Biochemist: The target is bacterial small ribosomal subunit protein bS6: MLPIMMRQYELMVVFRPDFDTKQRDEALRKLIGSVKVIEVTDLGKKRLAYPIAKHEEGIYVLAKLEGEALKVGDIEKQARLVPDVIRYLLTATK

The starting antibody Fv, numbered sequentially along each chain, is: VH: QVQLVQSGAEVKKPGSSVKVSCRASGGDSDSNFISWVRQAPGQGLEWMGGIIISSGRTHYAQKFQGRVTITADASTSTAYMELSSLRSEDTAVYYCARSNAHFFAPDGGYATYLDYWGQGTLVTVSS VL: AIRMTQSPSSVSASVGDRVTITCRASQSIIFLLAWYQQKPGKAPKLLIYSASKLQSGVPSRFSGSGSGTDFTLTISSLQPEDFATYYCQQYDSPDGTFGPGTKVDIK

Backbone model:
């Protein structure tokens, strides 16, 4: 039996610009499942340097996460099911 | 612990194509993004494009669109970059580089920071 | 496309000097900026990501700061092995835009 390894991650999510805070929080929970959220920072709406999924703007949110090793395939699968997330970058921070 | 090993130097004639390989070892290459970056002699770094190995999704820099093809073989953890219609100004060292970050972009347009680099492959284009 | 500039283009400095290199983006990239060191004949090496986070194994004399459009790499006490060219890179958008580089020569 392998030991349980707790990891820390940063998830930068770009949401469609017409999503409110409640909708974004719900989308974030869907995206990450049961992973513990340490902190969420709303970085605000920003004009994109290029259109993403036909949007000219996006709302940037940084989530600090803690949990067992994330299955990135599961997160990507959830992102494909909803148009709410137009981009994300997930980084292991140790 | 991740190592990126590239294929050897090549000398090419103008108008031909070159295909450089990049084999990853010692890491999980599923979902990882492999970028190709070149550097002409005495010049800066130029991002060419990249691929998510697990899905095969690619994105290319506008300058190289139509001339560059990036592919991957997940079973061997190897990425390939092919540049066609070579010109003398394509003489450069070509690097593959990897990020441990995972990204999602429905339009395929994304760049990340690059924490592991291959040794580089010199491609010389001369008549 | 996001354009990146660096200043200065080169600098000559002595061992022990504090060296400051700046990078400017043509539009806000928030903190999505990385710094690389490249020694002659070698591949680039990641020093800093997320504008200020030190990559594992990088000496603590390297530090990064800034957000939005203006960023700084600082070497607090220059060492002989720090002779290299330093590049910034934005990663908010594709068409990977590196800065033109800053060459640091040891006097």
């Amino acid at each position: 039996m392998l030991p349980i390894m707790m990891r820390q991650y940063e998830l930068m999510v770009v949401f469609r610009p017409d999503f409110d805070t409640k909708q974004r929080d719900e989308a974030l929970r869907k995206l990450i499942g049961s992973v513990k959220v340490i902190e969420v920072t709303d970085l605000g709406k920003k004009r994109l340097a290029y259109p993403i999924a036909k949007h000219e703007e996006g709302i940037y949110v940084l989530a600090k996460l803690e949990g067992e090793a994330l299955k990135v395939g599961d997160i990507e699968k959830q992102a494909r099911l909803v148009p709410d997330v137009i981009r994300y970058l997930l980084t292991a921070t140790k | 612990q991740v190592q990126l090993v590239q294929s050897g130097a090549e000398v090419k004639k103008p108008g031909s194509s070159v295909k450089v390989s990049c084999r990853a070892s010692g890491g999980d290459s599923d979902s990882n993004f492999i970028s190709w970056v070149r550097q002409a002699p005495g010049q800066g770094l130029e991002w060419m494009g990249g691929i998510i190995i697990s899905s095969g999704r690619t994105h290319y820099a506008q300058k190289f669109q139509g001339r560059v093809t990036i592919t991957a073989d997940a079973s061997t953890s190897t990425a390939y970059m092919e540049l066609s219609s070579l010109r003398s100004e394509d003489t450069a060292v070509y690097y593959c580089a990897r990020s441990n970050a995972h990204f999602f972009a429905p339009d395929g347009g994304y760049a990340t920071y690059l924490d592991y680099w291959g040794q580089g492959t010199l491609v010389t284009v001369s008549s | 496309a996001i354009r990146m500039t660096q200043s200065p283009s080169s600098v000559s400095a002595s061992v022990g000097d504090r060296v400051t290199i700046t990078c400017r983006a043509s539009q806000s990239i928030i903190f999505l900026l990385a710094w690389y060191q490249q020694k002659p004949g070698k591949a680039p090496k990641l020093l800093i990501y997320s504008a200020s986070k030190l990559q594992s194994g990088v000496p603590s004399r390297f530090s990064g700061s800034g957000s939005g459009t203006d960023f700084t790499l600082t070497i607090s006490s220059l060492q002989p092995e720090d002779f290299a060219t330093y590049y910034c890179q934005q990663y908010d958008s594709p068409d990977g835009t590196f800065g033109p580089g800053t060459k640091v020569d040891i006097k």

Structural biologist: These structures and outcomes are all computed predictions; no binding has been measured.

Biochemist: Take H:P106N + L:D92S, where H: and L: mark heavy and light chains and target residues go unprefixed. H:Pro106 touches Ile52 and Ile86; L:Asp92 salt-bridges Lys46 and Arg87 and hydrogen-bonds Tyr60. Is affinity lost or gained against the start, our reference?

Structural biologist: A large loss is predicted. H:Asn106 adds a backbone bond to Ile86, but L:Ser92 keeps only its backbone bond to Arg87. The missing salt bridges may be responsible, though neither mutation is isolated.

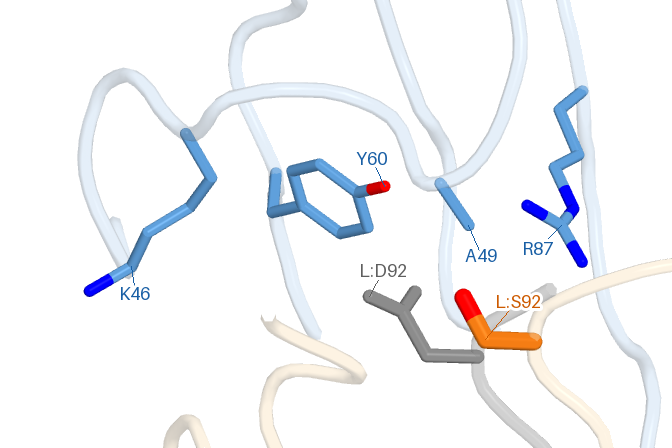
L:D92S, old side chain gray and new orange, with target Lys46, Tyr60 and Arg87 in blue. In every panel, a dashed line is a polar contact in that particular model; the discussion ignores those that don't recur across predictions.

Biochemist: If H:P106R, replacing that proline against Ile52 and Ile86, were the only difference, would binding stay the same?

Structural biologist: No, predicted binding increases, and this becomes the reference. Arginine hydrogen-bonds the backbones of Ala79, Val82 and Val85, while its own backbone pairs with Ile86. Its guanidinium probably suits carbonyls exposed at the helix end.

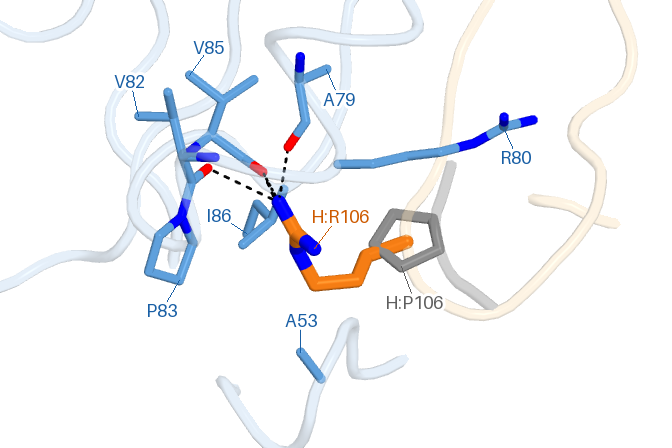
H:P106R with Ala79, Val82, Val85 and Ile86.

Biochemist: H:Arg57 salt-bridges Glu76 near the like-charged Arg80; H:Asp107 touches Ile52 and bonds to Ala53's backbone. Explain whether H:R57G + H:D107Y gains or loses affinity.

Structural biologist: It loses affinity in the model. Glycine makes no lasting contact, and tyrosine merely rests against Ala53. Either lost polar interaction could matter.

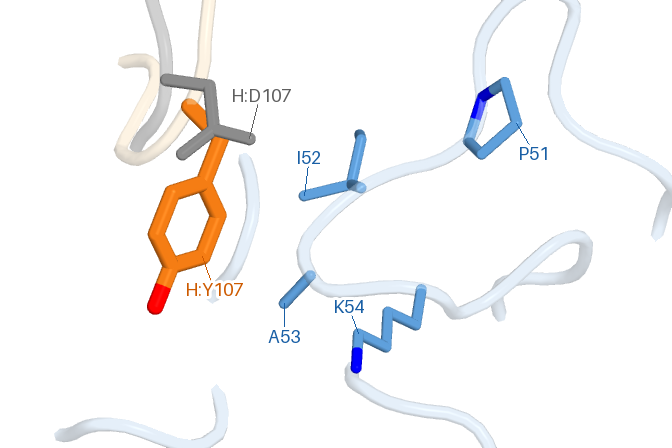
H:D107Y with Ile52 and Ala53.

Biochemist: Should H:R57K, changing just that partner of Glu76, go into affinity maturation?

Structural biologist: Optional; predicted binding seems unaffected, so arginine stays. Lysine holds no stable contact, suggesting that the bridge is dispensable and the previous design suffered from H:D107Y or glycine's flexibility.

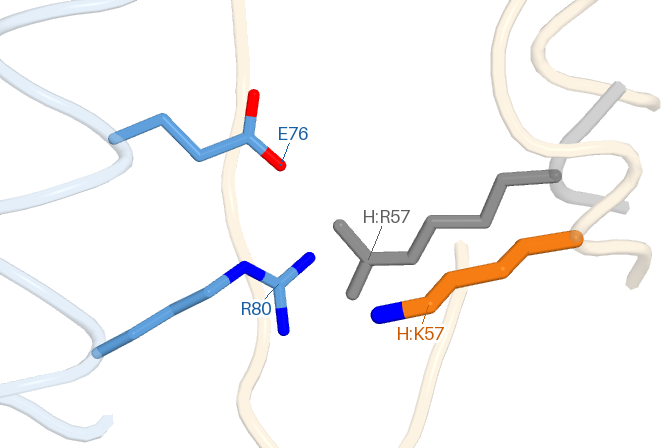
H:R57K with Glu76 and Arg80.

Biochemist: H:His102 touches Val72, hydrogen-bonds Tyr88 and pairs backbones with Leu90. Is binding diminished in H:R57K + H:H102P, which repeats the swap near Glu76?

Structural biologist: Yes, greatly, by prediction. Proline only grazes Tyr88 and Leu89. Since H:R57K alone is neutral, proline is the likely cause: it lacks both the imidazole and a backbone NH for strand pairing.

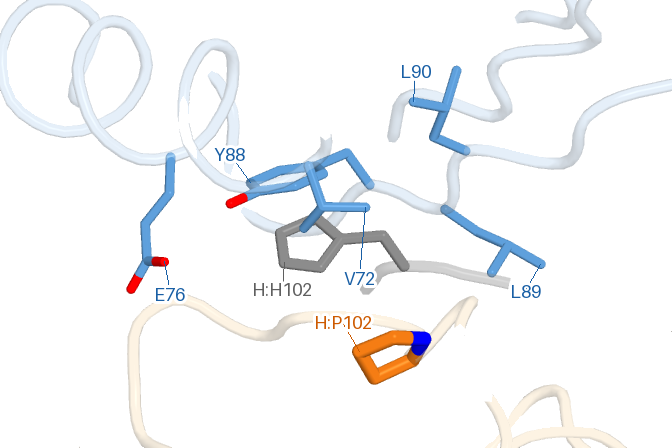
H:H102P with Val72, Tyr88 and Leu90.

Biochemist: H:Phe104 lies against Ala79, Arg80, Ile86 and Tyr88; L:Ile29 brushes Lys46. Can you tell me whether H:F104R + L:I29L loses or gains affinity?

Structural biologist: It loses heavily in the prediction. L:Leu29 remains peripheral. H:Arg104 keeps the backbone bond to Tyr88 and salt-bridges Glu76, but sits near positive Arg80, while H:His102 loses Tyr88. The new bridge probably cannot replace aromatic packing.

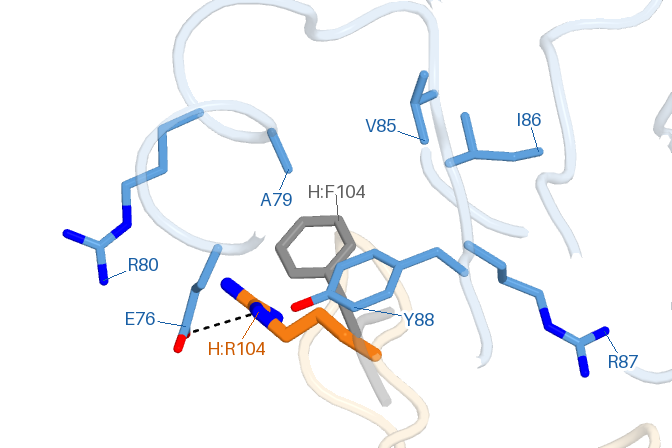
H:F104R with Glu76, Arg80 and Tyr88.

Biochemist: L:Tyr91 leans on Leu89, and its backbone bonds to Arg87. With only L:Y91L, would binding remain the same?

Structural biologist: No, it is expected to decrease. Leucine keeps the backbone bond but loses Leu89, perhaps lacking the ring's reach. H:Tyr113 picks up Leu89, apparently without compensating.

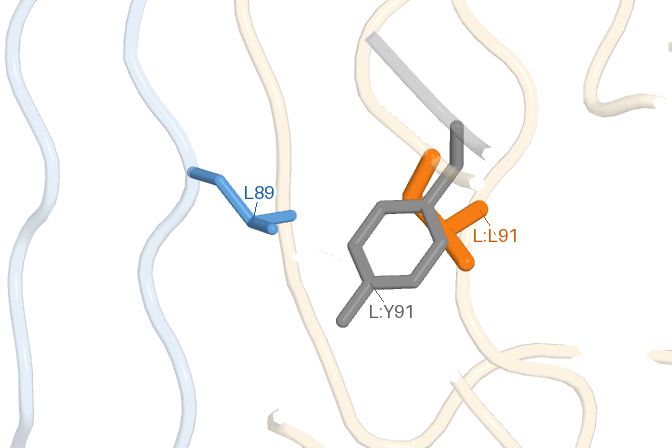
L:Y91L with Leu89.

Biochemist: H:Tyr110 contacts Ile52 and Arg87, and L:Gln27 contacts Ala49. Does H:Y110N + L:Q27E gain or lose affinity, and why?

Structural biologist: It loses predicted affinity. Both new residues disengage, so lost packing at either site could explain it.

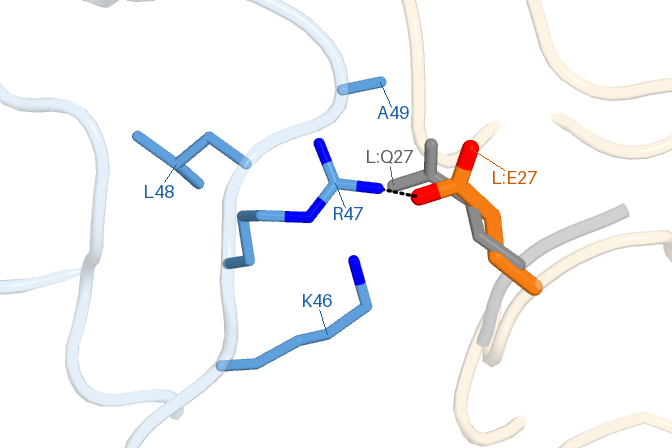
L:Q27E with Lys46, Arg47 and Ala49.

Biochemist: H:Phe104 sits among Ala79, Arg80, Ile86 and Tyr88, and L:Leu32 touches Met12. Does H:F104W + L:L32S belong in the maturation round?

Structural biologist: Yes; it seems to boost modelled binding, and both mutations enter the reference. Tryptophan additionally reaches Glu76, Val85 and Arg87. Serine releases Met12, which L:Phe31 takes up. The larger ring plausibly fills the space between helix and strand better, though its effect is not isolated.

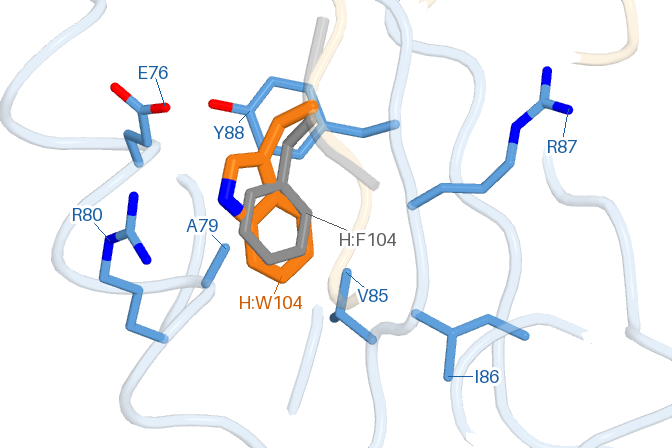
H:F104W with Glu76, Ala79, Val85 and Tyr88.

Biochemist: L:Ile30 nestles against Leu43, Lys46 and Tyr60. Does L:I30R diminish binding?

Structural biologist: Yes, predicted binding falls sharply. Arginine trades that packing for a hydrogen bond to Tyr60, the antibody shifts position, and L:Ser28 loses its bond to Lys46. A long cation probably fits poorly beside Lys46.

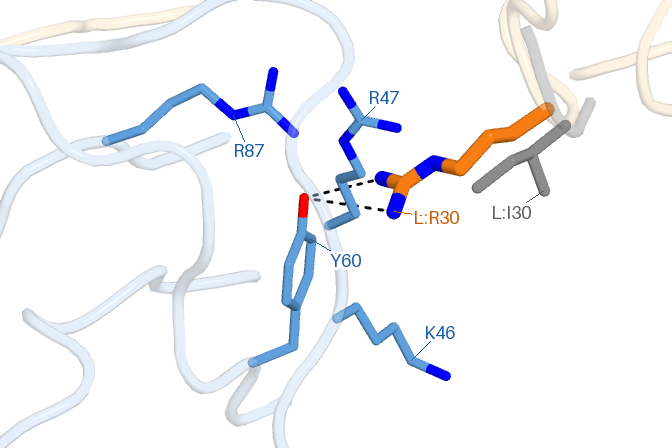
L:I30R, with the old binder overlaid on the new pose, near Lys46, Arg47 and Tyr60.

Biochemist: L:Ser28 bonds to Lys46 through its backbone, and L:Pro94 rests on Tyr50. Would L:S28R + L:P94F lose or gain affinity against the reference?

Structural biologist: The computed loss is large. L:Arg28 scarcely meets Lys46, while L:Phe94 retains Tyr50. Charge repulsion or losing proline's rigidity could contribute. H:His102 also loses Tyr88, which the local contacts don't explain.

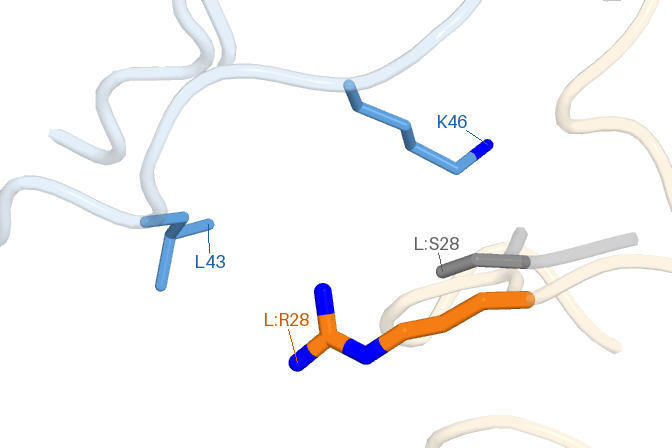
L:S28R with Leu43 and Lys46.

Biochemist: H:Phe103 touches Arg87 and Leu89; L:Ser32 has no regular partner. If H:F103D + L:S32L were the only difference, would binding be unchanged?

Structural biologist: No, it is predicted to increase, making this the reference. Aspartate salt-bridges Arg87 while keeping Leu89, and the restored leucine regains Met12. Charge pairing, hydrophobic packing or both may help.

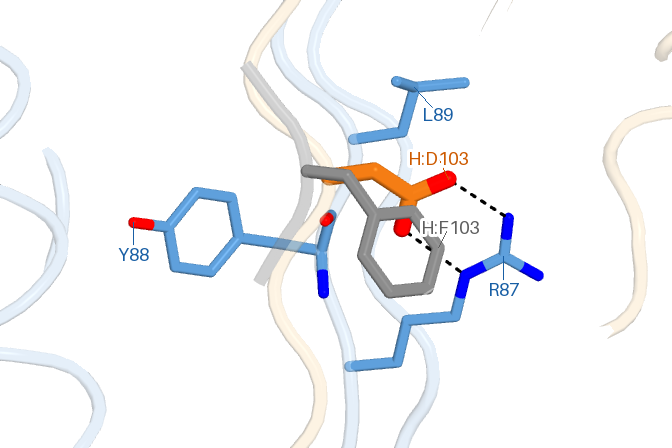
H:F103D with Arg87 and Leu89.

Biochemist: H:Tyr113 contacts Thr91, and L:Tyr91 contacts Leu89 and Arg87. Explain whether H:Y113L + L:Y91E gains or loses affinity.

Structural biologist: It loses a great deal of predicted affinity. Of these contacts, only the backbone bond to Arg87 survives. Removing both rings and placing a charge near hydrophobic Leu89 is probably costly.

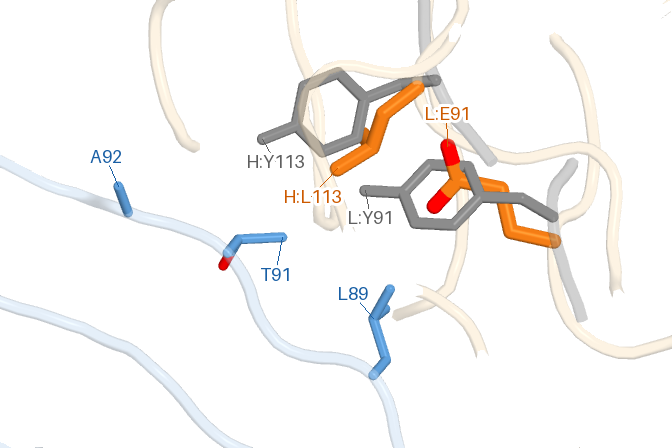
H:Y113L + L:Y91E with Leu89, Thr91 and Ala92.

Biochemist: H:Tyr110 lies against Ile52 and Arg87, and L:Ser28 has its backbone bond to Lys46. Should H:Y110E + L:S28D go forward?

Structural biologist: No; it seems to undermine binding in the model. Glutamate finds no consistent partner, and aspartate only skims Lys46. Neither forms a salt bridge, so nearby positive charge appears insufficient.

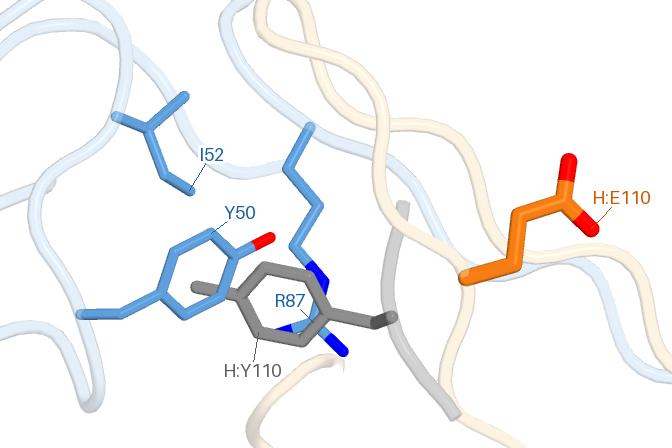
H:Y110E with Tyr50, Ile52 and Arg87.

Biochemist: H:Arg57 pairs with Glu76, and L:Ser28 with Lys46. Is binding diminished in H:R57Y + L:S28Y?

Structural biologist: No, it is predicted to be about the same, and the reference stands. H:Tyr57 disengages, while L:Tyr28 keeps the backbone bond and lies along Lys46. That bond may matter more than side-chain size.

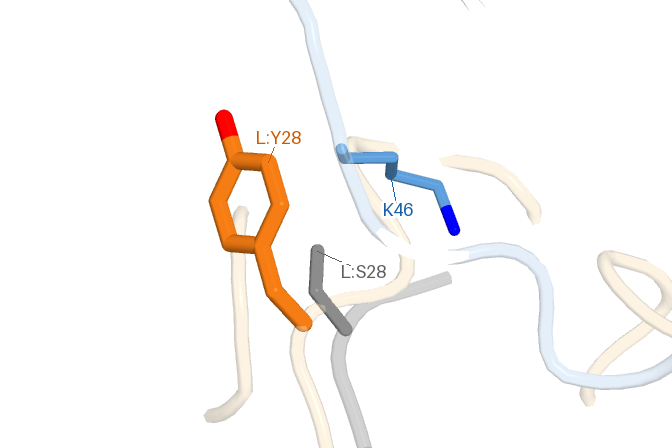
L:S28Y with Lys46.

Biochemist: Which design is best overall?

Structural biologist: The one carrying H:F103D + H:F104W + H:P106R, with L:Leu32 restored. It is predicted to bind far better than the start, with a confidently modelled interface: VH: QVQLVQSGAEVKKPGSSVKVSCRASGGDSDSNFISWVRQAPGQGLEWMGGIIISSGRTHYAQKFQGRVTITADASTSTAYMELSSLRSEDTAVYYCARSNAHDWARDGGYATYLDYWGQGTLVTVSS VL: AIRMTQSPSSVSASVGDRVTITCRASQSIIFLLAWYQQKPGKAPKLLIYSASKLQSGVPSRFSGSGSGTDFTLTISSLQPEDFATYYCQQYDSPDGTFGPGTKVDIK

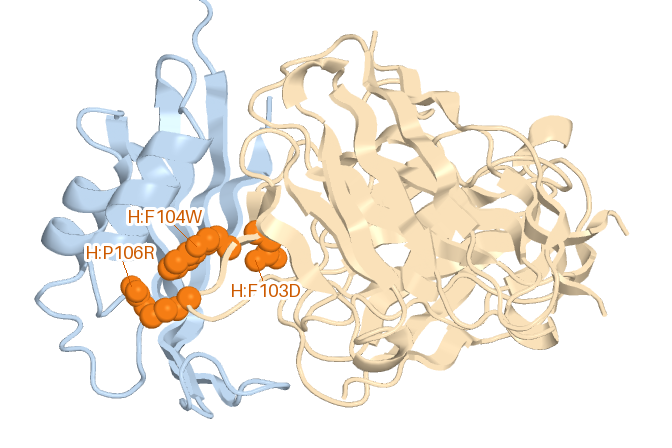
The final complex, target pale blue and binder pale orange, with H:F103D, H:F104W and H:P106R as orange spheres.

Biochemist: What does this target want from a binder?

Structural biologist: The predictions favor a CDR-H3 that pairs backbones with the strand from Ile86 to Leu90. The clearest gain is H:Arg106, donating hydrogen bonds at the helix end. They also favor histidine at H:102 and, from paired mutations, a large aromatic at H:104 and aspartate at H:103 facing Arg87.

On the light chain, they favor hydrophobic L:Ile30 against Lys46 and Tyr60, and aromatic L:Tyr91 against Leu89. Less directly, they support keeping L:Asp92's salt bridges, H:Asp107's hydrogen bond, the tyrosines at H:110 and H:113, and the backbone bond from L:28.

H:57 appears tolerant. The changes they disfavor are proline at H:102, arginine at L:30 and probably H:104, and exchanging well-packed rings for polar side chains that find no partner.